# Fitting a small helical binder to a RelE/ParE family toxin

How does a small protein grip a surface where oily side chains sit among charged ones? At this site, leucines and phenylalanines share space with arginines, a lysine and glutamates. Covering the nonpolar groups is generally favorable, but any polar group that loses its water along the way needs a new partner.

Our target was a type II toxin-antitoxin system RelE/ParE family toxin from Actinomycetes.

Its sequence: MGERYEIELEAEVQQWLDSLPPADYLRVMKLADFLADHAETLGEPQTRHLGGKLRELRFSLHRREQRITYWLAPARRIVMLTVFHKTRMRETAEVDRAHAAQQRCEAKHRPANSHEIYDRNVKEEEL

The starting minibinder, 64 residues long: MTVAEFEKMLDSDGPEAILTELGFILAEKGNYSADELEAIKRLAKERGFKSDNLWAIFDKAIAQ

Backbone model:
């Protein structure tokens, strides 16, 4: 019974999504929906394990490589923790930051996680 | 994206952009016929893309 996961967003990821041009936002949300439908089976190269419970979703926007880090939390939740543009100078620091974010998220023990439900309203004229 | 547009993208874009587009195509699989999905999968495989779990998702979508 392949039940879909629910997507929850830490503030950083929500703020990043809010900053995107509308077409980019819709594209990223489609990829997130794809992940939600295949969370346990989707692996490399679309996703990658980063150690412990941490994973990353890998994608490209306008030829720039992006990463959203996430973990599979209890009750079939995907919690998206951090987002960064892949560069060689910052990858170790970004992975360390994502591990800390995952550990803080898990330590809160909030089964009905109160992360804001993402609700960006995109108007046709913005597309 | 059309099959022809995807074929051009295979020739012009890097591997991560192609993987992103394959995920997007599967997210919108209802907009594609089985023949179109088969063609997209075939074109990607001919160019050397390898992802057994992605191809399994494609095969399931094609069979529906």
């Amino acid at each position: 019974m392949g039940e879909r996961y629910e997507i929850e967003l830490e503030a950083e990821v929500q703020q990043w999504l809010d900053s995107l041009p509308p077409a980019d936002y819709l594209r990223v949300m489609k990829l997130a929906d794809f992940l939600a439908d295949h969370a346990e089976t989707l692996g490399e190269p679309q996703t990658r394990h980063l150690g412990g419970k941490l994973r990353e979703l890998r994608f490209s926007l306008h030829r720039r490589e992006q990463r959203i880090t996430y973990w599979l939390a209890p009750a079939r939740r995907i919690v998206m923790l951090t987002v960064f543009h892949k560069t060689r100078m910052r990858e170790t620091a970004e992975v360390d930051r994502a591990h800390a974010a995952q550990q803080r998220c898990e330590a809160k023990h909030r089964p009905a996680n109160s992360h804001e439900i993402y609700d960006r309203n995109v108007k046709e004229e913005e597309l | 994206m059309t099959v022809a547009e995807f074929e051009k993208m295979l020739d012009s874009d890097g591997p991560e952009a192609i993987l992103t587009e394959l995920g997007f195509i599967l997210a919108e699989k209802g907009n594609y016929s089985a023949d179109e999905l088969e063609a997209i999968k075939r074109l990607a495989k001919e160019r050397g893309f390898k992802s057994d779990n992605l191809w399994a998702i494609f095969d399931k979508a094609i069979a529906q």

Every complex we will discuss was modeled, and every binding outcome was predicted from those models rather than measured. Each design made a single replacement in the best design so far.

## Along the second helix

We begin with tyrosine in place of Leu19, on the binder's second helix, a design predicted to bind more tightly. Leucine had rested against the target's Pro45 and made a backbone hydrogen bond to its Gln46; tyrosine kept only the proline contact. Elsewhere, binder Asp13 gained a salt bridge to target Arg63, and binder Leu54 met target Phe34. Aromatic rings often stack well on proline, so either the ring or those shifts may have helped. Tyr19 was carried forward.

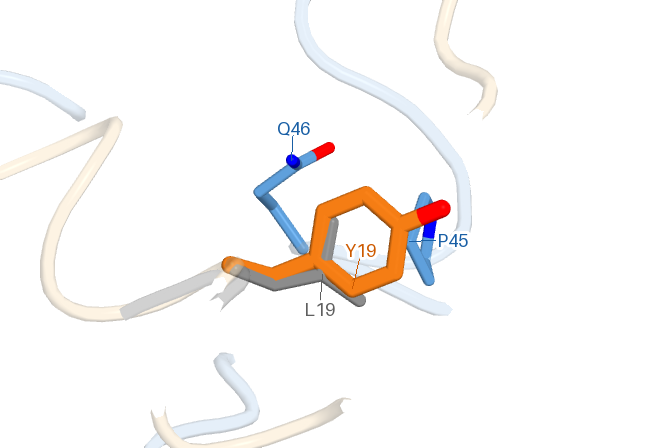
Tyrosine (orange) in place of binder Leu19 (gray), with the target's Pro45 and Gln46 in blue. Throughout, dashed lines are the polar contacts of just the one model drawn; the text follows the consensus of the predictions, so the two can differ.

With glutamine in place of Glu16, the binder was predicted to bind more weakly. The glutamate had formed a salt bridge with target Arg67, despite lying near the like charge of target Glu65. Glutamine still touched the target's Phe59 and Glu65 and hydrogen-bonded to the backbone of its Arg58, but the salt bridge was gone. That attraction apparently outweighed the nearby repulsion, and Glu16 stayed.

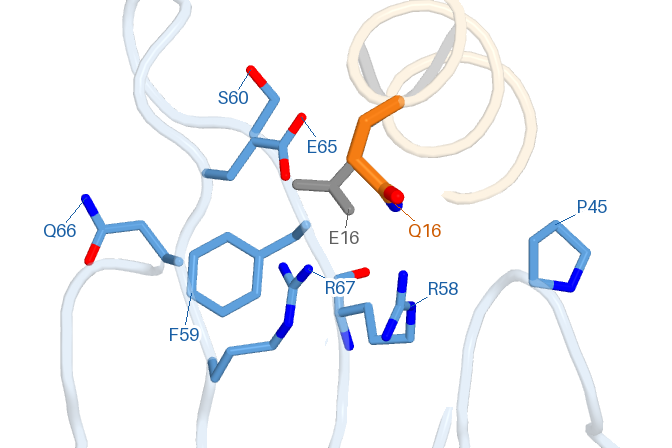
Glutamine in place of binder Glu16, near target Arg58, Phe59, Glu65 and Arg67.

Methionine in place of Thr20, one turn along the helix, was predicted to bind far more weakly. Threonine had nestled against the target's Leu31 and Phe59 while hydrogen-bonding to the backbone of its Ser60. With methionine, the binder could not be placed reliably, so we have no new contacts to inspect. A longer side chain with no hydroxyl plausibly suited neither the space nor the backbone partner. Thr20 remained.

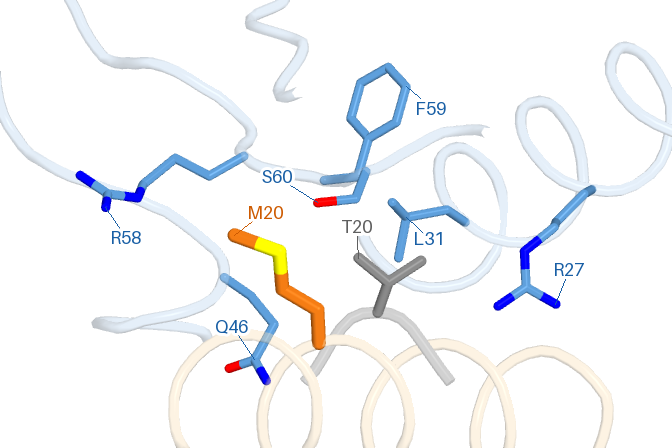
Methionine in place of binder Thr20, with target Leu31, Phe59 and Ser60.

## Around the target's Leu31 and Phe34

Next came methionine in place of Gly23, and this design was predicted to bind far more tightly. Glycine, also on the second helix, had only grazed the target's Leu31 and Phe34, whereas methionine lay against its Phe34 and Gln46. Binder Ala27 reached that phenylalanine too, and binder Glu16 paired with target Arg58, although binder Asn53 lost its hydrogen bond to the backbone of target Thr41. Methionine probably filled an empty space, and it also favors a helix more than glycine does. Met23 was kept.

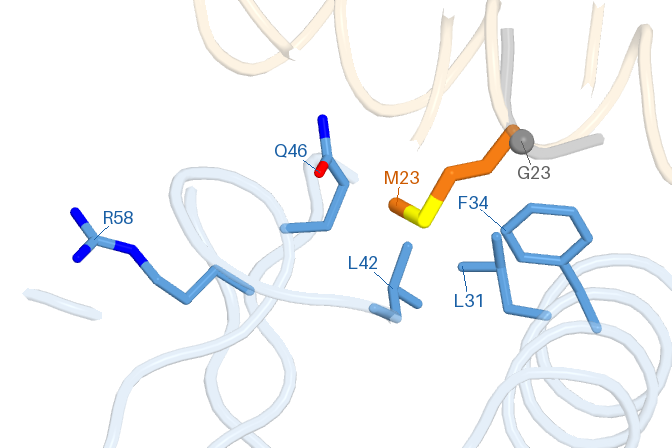
Methionine in place of binder Gly23, among target Leu31, Phe34 and Gln46.

Asparagine in place of Ile57, on the binder's fourth helix, gave a design predicted to bind far more weakly. Isoleucine had covered the target's Phe34 and His38; asparagine scarcely reached the histidine. A new hydrogen bond from binder Asn53 to target Thr41 did not make up the difference. Those rings seemed to need a nonpolar neighbor, and Ile57 was retained.

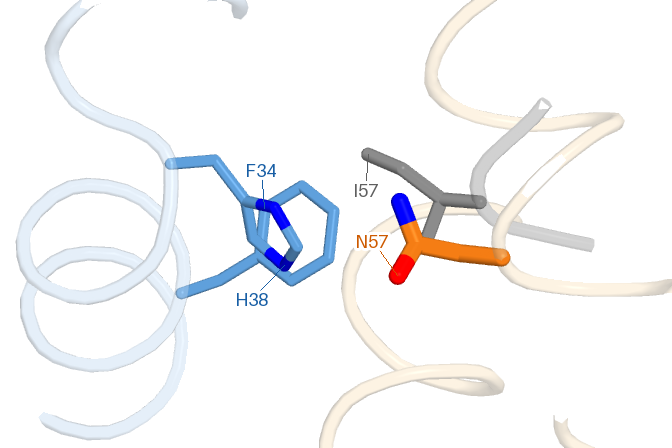
Asparagine in place of binder Ile57, beside target Phe34 and His38.

Back on the second helix, leucine in place of Phe24 was predicted to bind more tightly. Both side chains lay against the target's Arg27, Lys30 and Leu31. Binder Asn53 regained its bond to the backbone of target Thr41, while other contacts lapsed, including the salt bridge from binder Glu16 to target Arg58. Leucine may have fitted more comfortably, but the contacts offered no clear explanation. Leu24 joined the best design so far.

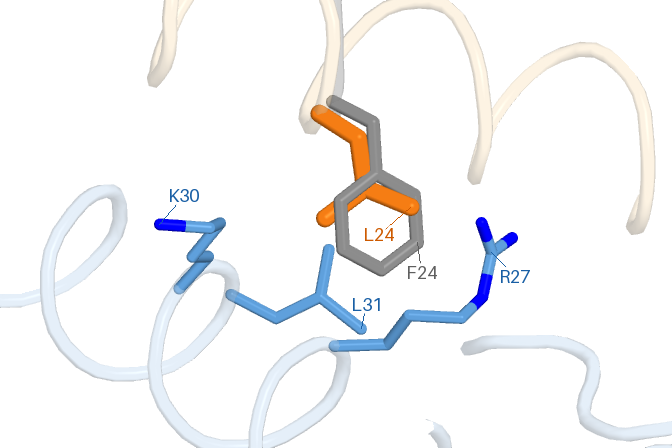
Leucine in place of binder Phe24, with target Arg27, Lys30 and Leu31.

## The loop facing the target's Arg63

Glutamate in place of Asp13, in the loop before the binder's second helix, left predicted binding about the same. Either acid formed a salt bridge with target Arg63, whose flexible side chain could presumably accommodate the extra carbon. Binder Asn53 lost its bond to target Thr41 at no evident cost. The replacement was not adopted.

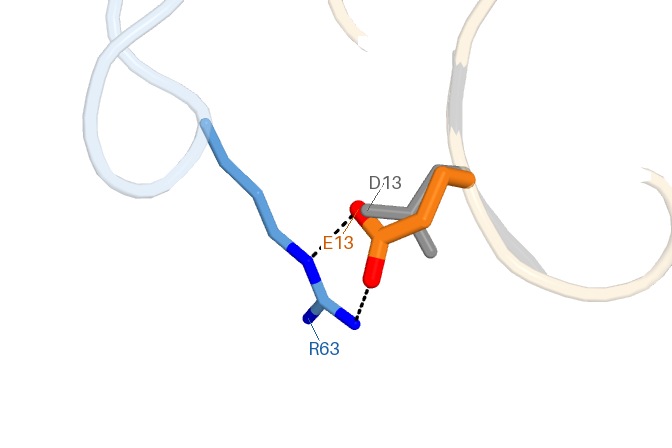
Glutamate in place of binder Asp13, next to target Arg63.

Next door, proline in place of Gly14 was predicted to bind about as tightly as the best design so far. Glycine had made no lasting contact with the target, while proline leaned on its Arg63. Proline can also stiffen a loop, but neither property brought a discernible benefit, so Gly14 stayed.

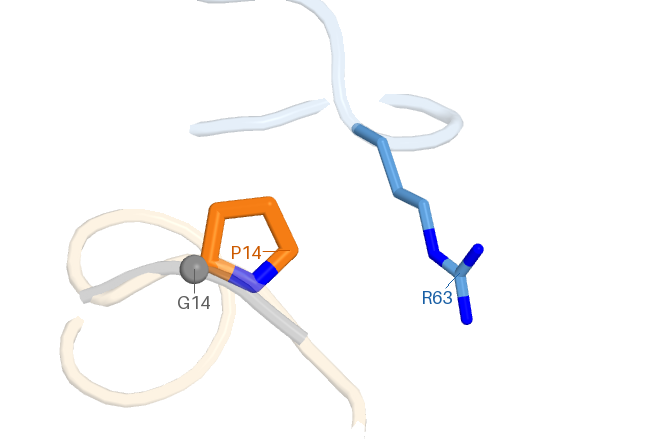
Proline in place of binder Gly14, with target Arg63.

## The middle of the second helix

The design with tyrosine in place of Thr20 was predicted to bind far more weakly and was dropped. As with methionine here, no trustworthy arrangement of the complex emerged. Tyrosine does have a hydroxyl, but at the far end of a large ring. Both results suggested that fitting against the target's Leu31 and Phe59 while bonding to the backbone of its Ser60 called for threonine's compact shape.

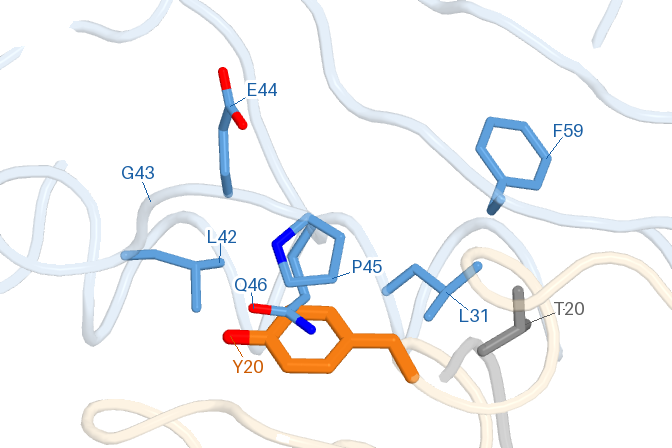
Tyrosine in place of binder Thr20, with the variant laid onto the earlier design's pose near target Leu31, Pro45, Gln46 and Phe59.

Isoleucine in place of Met23 was predicted to bind more weakly. It touched the same target residues as methionine, namely Leu31, Phe34 and Gln46. Meanwhile, binder Glu16 regained target Arg58, and binder Asn53 traded its bond to target Thr41 for contact with target Leu42. These changes did not readily explain the loss; perhaps a shorter, branched side chain followed the surface less closely. Met23 remained.

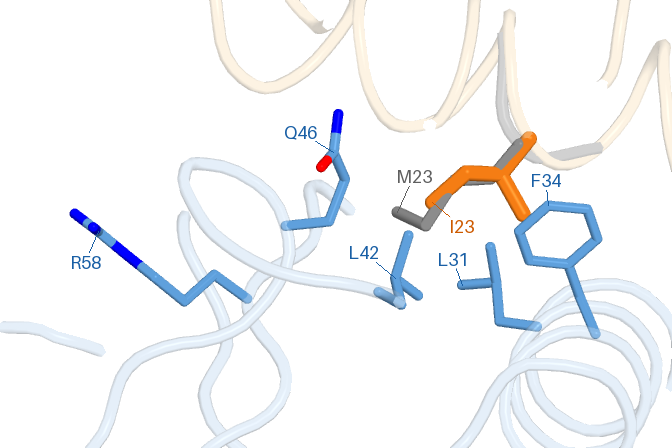
Isoleucine in place of binder Met23, facing target Leu31, Phe34 and Gln46.

## The polar edges and the patch between them

Threonine in place of Ser12, on the binder's first helix, made no appreciable difference to predicted binding. Serine had only brushed target Arg63, and threonine had no consistent partner. The added methyl group seemed to lie outside the working interface, and it was not carried forward.

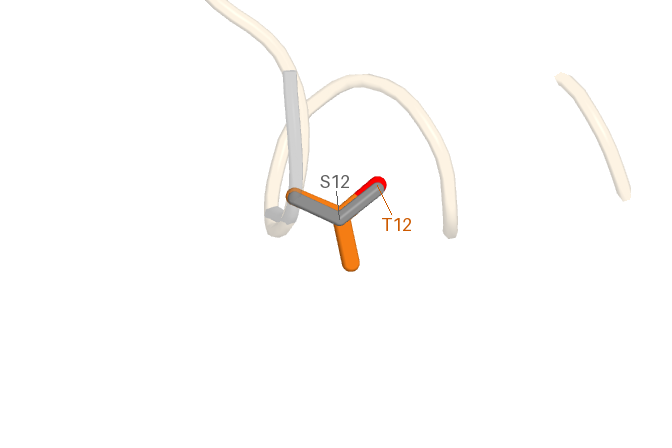
Threonine in place of binder Ser12, with no target residue near enough to be drawn.

With aspartate in place of Glu28, predicted binding was again essentially unchanged. Glutamate had reached from the second helix to lie along target Lys30 and form a salt bridge, while the shorter aspartate hardly met the lysine. Salt bridges open to water often contribute little, which may have been the case here. Glu28 stayed.

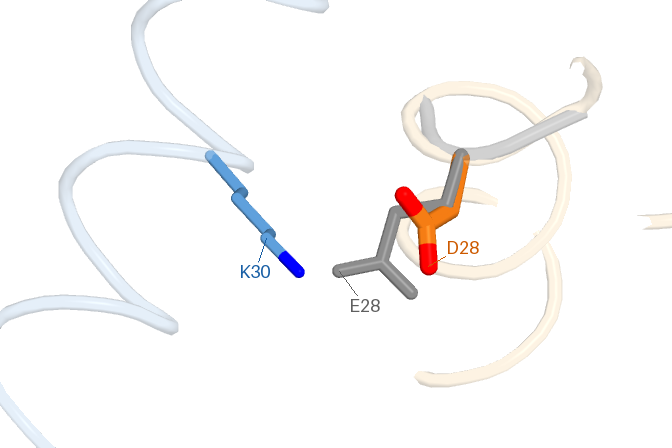
Aspartate in place of binder Glu28, beside target Lys30.

A design carrying threonine in place of Ala17 was predicted to bind about equally well. Alanine, on the second helix, had skimmed target Ser60, and threonine skimmed both that serine and target Arg63. Binder Glu16 also gained a hydrogen bond to the serine. These additions apparently counted for little, and Ala17 was retained.

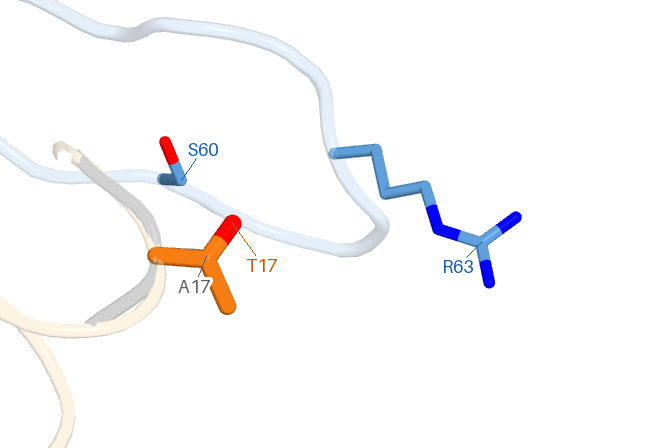
Threonine in place of binder Ala17, near target Ser60 and Arg63.

Asparagine in place of Met23 produced a binder predicted to bind more weakly. It held on to the target's Phe34 but lost its Leu31 and Gln46, and the bond from binder Asn53 to target Thr41 disappeared. A short polar amide was probably a poor substitute for methionine's reach across this largely nonpolar patch. The replacement was set aside.

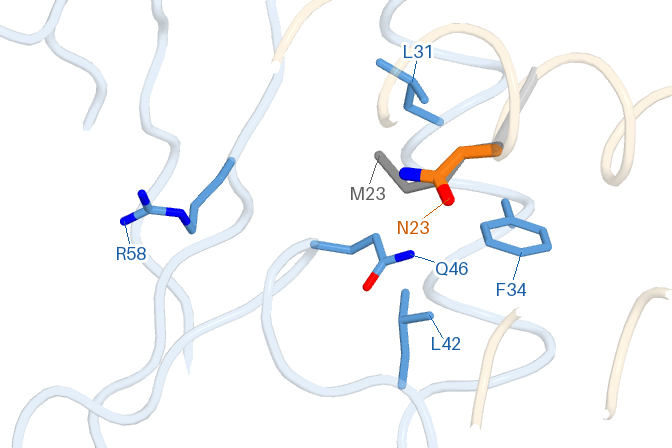
Asparagine in place of binder Met23, with target Leu31, Phe34 and Gln46.

For glutamine in place of Asp13, predicted binding held roughly level. The neutral amide gave up aspartate's salt bridge and made only glancing contact with target Arg63. Since aspartate, glutamate and glutamine all fared alike, the charge at this loop position appeared dispensable. Asp13 remained.

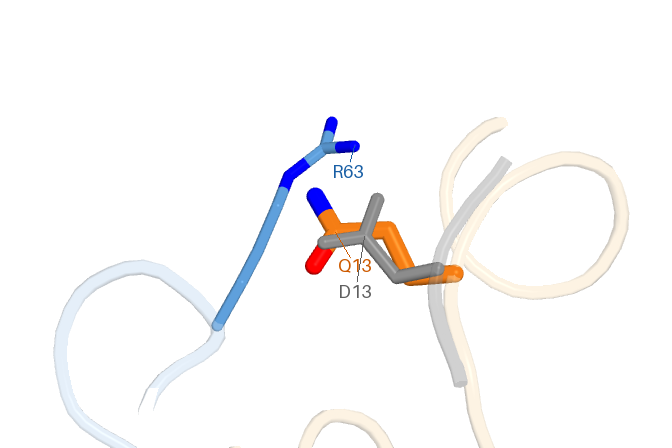
Glutamine in place of binder Asp13, alongside target Arg63.

Histidine in place of Glu21 was predicted to bind neither more tightly nor more weakly to any clear degree. The glutamate, on the second helix, had paired with target Arg27, whereas histidine found no stable contact. Binder Asn53 again shifted from target Thr41 to target Leu42. This salt bridge, too, seemed to add little, and the best design so far kept Glu21.

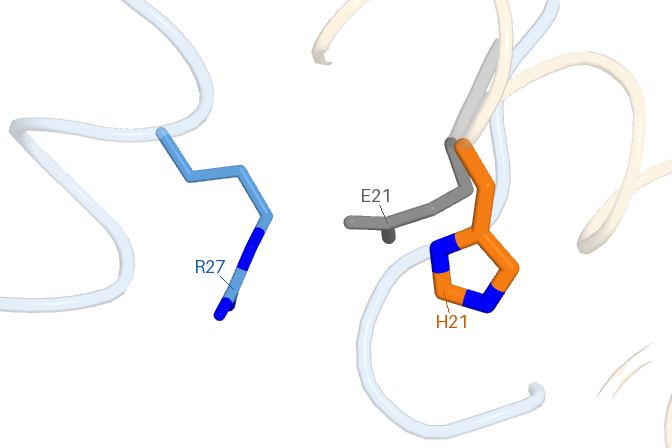
Histidine in place of binder Glu21, with target Arg27.

## Between the target's Phe34 and Gln46

On the binder's fourth helix, tryptophan in place of Leu54 was predicted to bind far more weakly. Leucine had sat against the target's Phe34 and Gln46, and tryptophan kept both while adding its Leu42. Binder Tyr19 and Ile57 gained contacts as well, but the hydrogen bond from binder Ser51 to target Gln46 was lost. The bulky ring may have crowded this region and disturbed its polar pairing, even as it touched more of the target. Leu54 stayed.

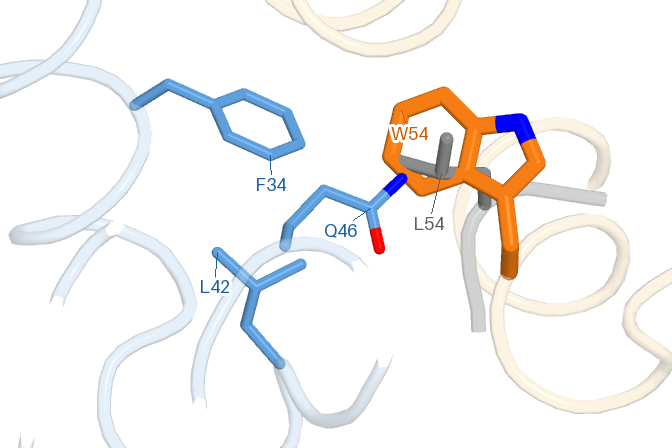
Tryptophan in place of binder Leu54, among target Phe34, Leu42 and Gln46.

With leucine in place of Met23, the design was predicted to bind more weakly. Leucine preserved the contacts with the target's Leu31, Phe34 and Gln46 and added its Leu42. Binder Ala27 and Asn53 also gained contacts, but binder Leu54 came away from target Phe34 and Gln46. The branched side chain may have displaced its neighbor, where a slender methionine left room for both. Met23 was retained.

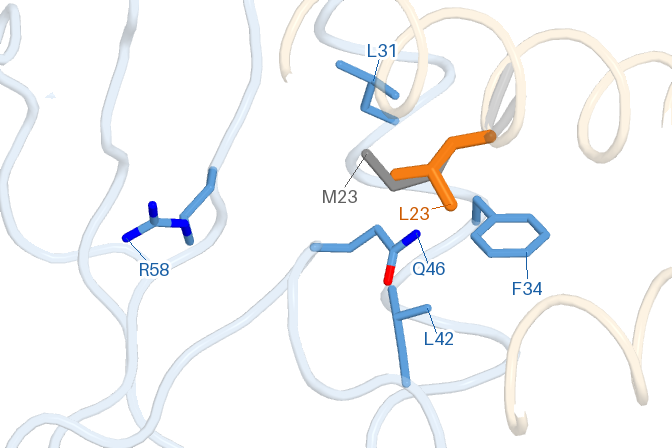
Leucine in place of binder Met23, with target Leu31, Phe34, Leu42 and Gln46.

## The interface as a whole

The best design overall combined tyrosine in place of Leu19, methionine in place of Gly23 and leucine in place of Phe24. It was predicted to bind far more tightly than the starting design, and its interface was modeled with confidence.

Its sequence: MTVAEFEKMLDSDGPEAIYTELMLILAEKGNYSADELEAIKRLAKERGFKSDNLWAIFDKAIAQ

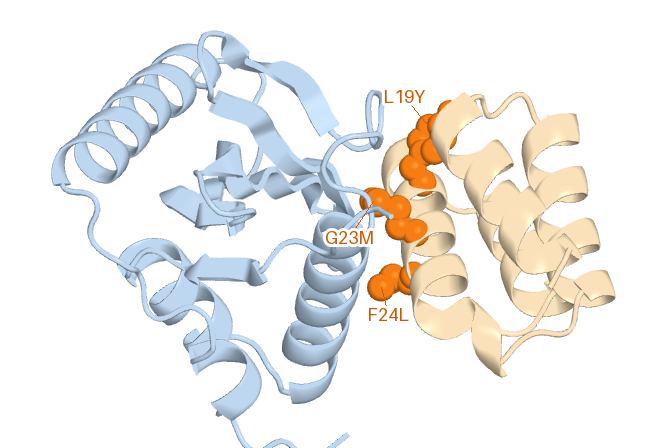
The whole final complex, with the target pale blue, the binder pale orange, and the binder's changed side chains, Tyr19, Met23 and Leu24, as orange spheres.

So what did this target want from a binder? The predictions favored closely fitted nonpolar side chains over its Leu31 and Phe34. At binder position 23, long, unbranched methionine did better than glycine, isoleucine, leucine or asparagine. Around it, they favored leucine over a larger aromatic residue at binder positions 24 and 54, nonpolar isoleucine at 57, and tyrosine at 19 against the target's Pro45.

Among the binder's polar residues, the predictions favored compact Thr20, bonded to the backbone of target Ser60, and negatively charged Glu16, paired with target Arg67. The salt bridges from binder positions 13, 21 and 28 could each be given up singly with little predicted effect, and the replacements tried at 12, 14 and 17 were tolerated. The things to avoid in the binder, by these predictions, were bulk at 20 or 54, a neutral amide at 16, a small polar side chain at 57, and either a gap or a shorter, branched side chain at 23.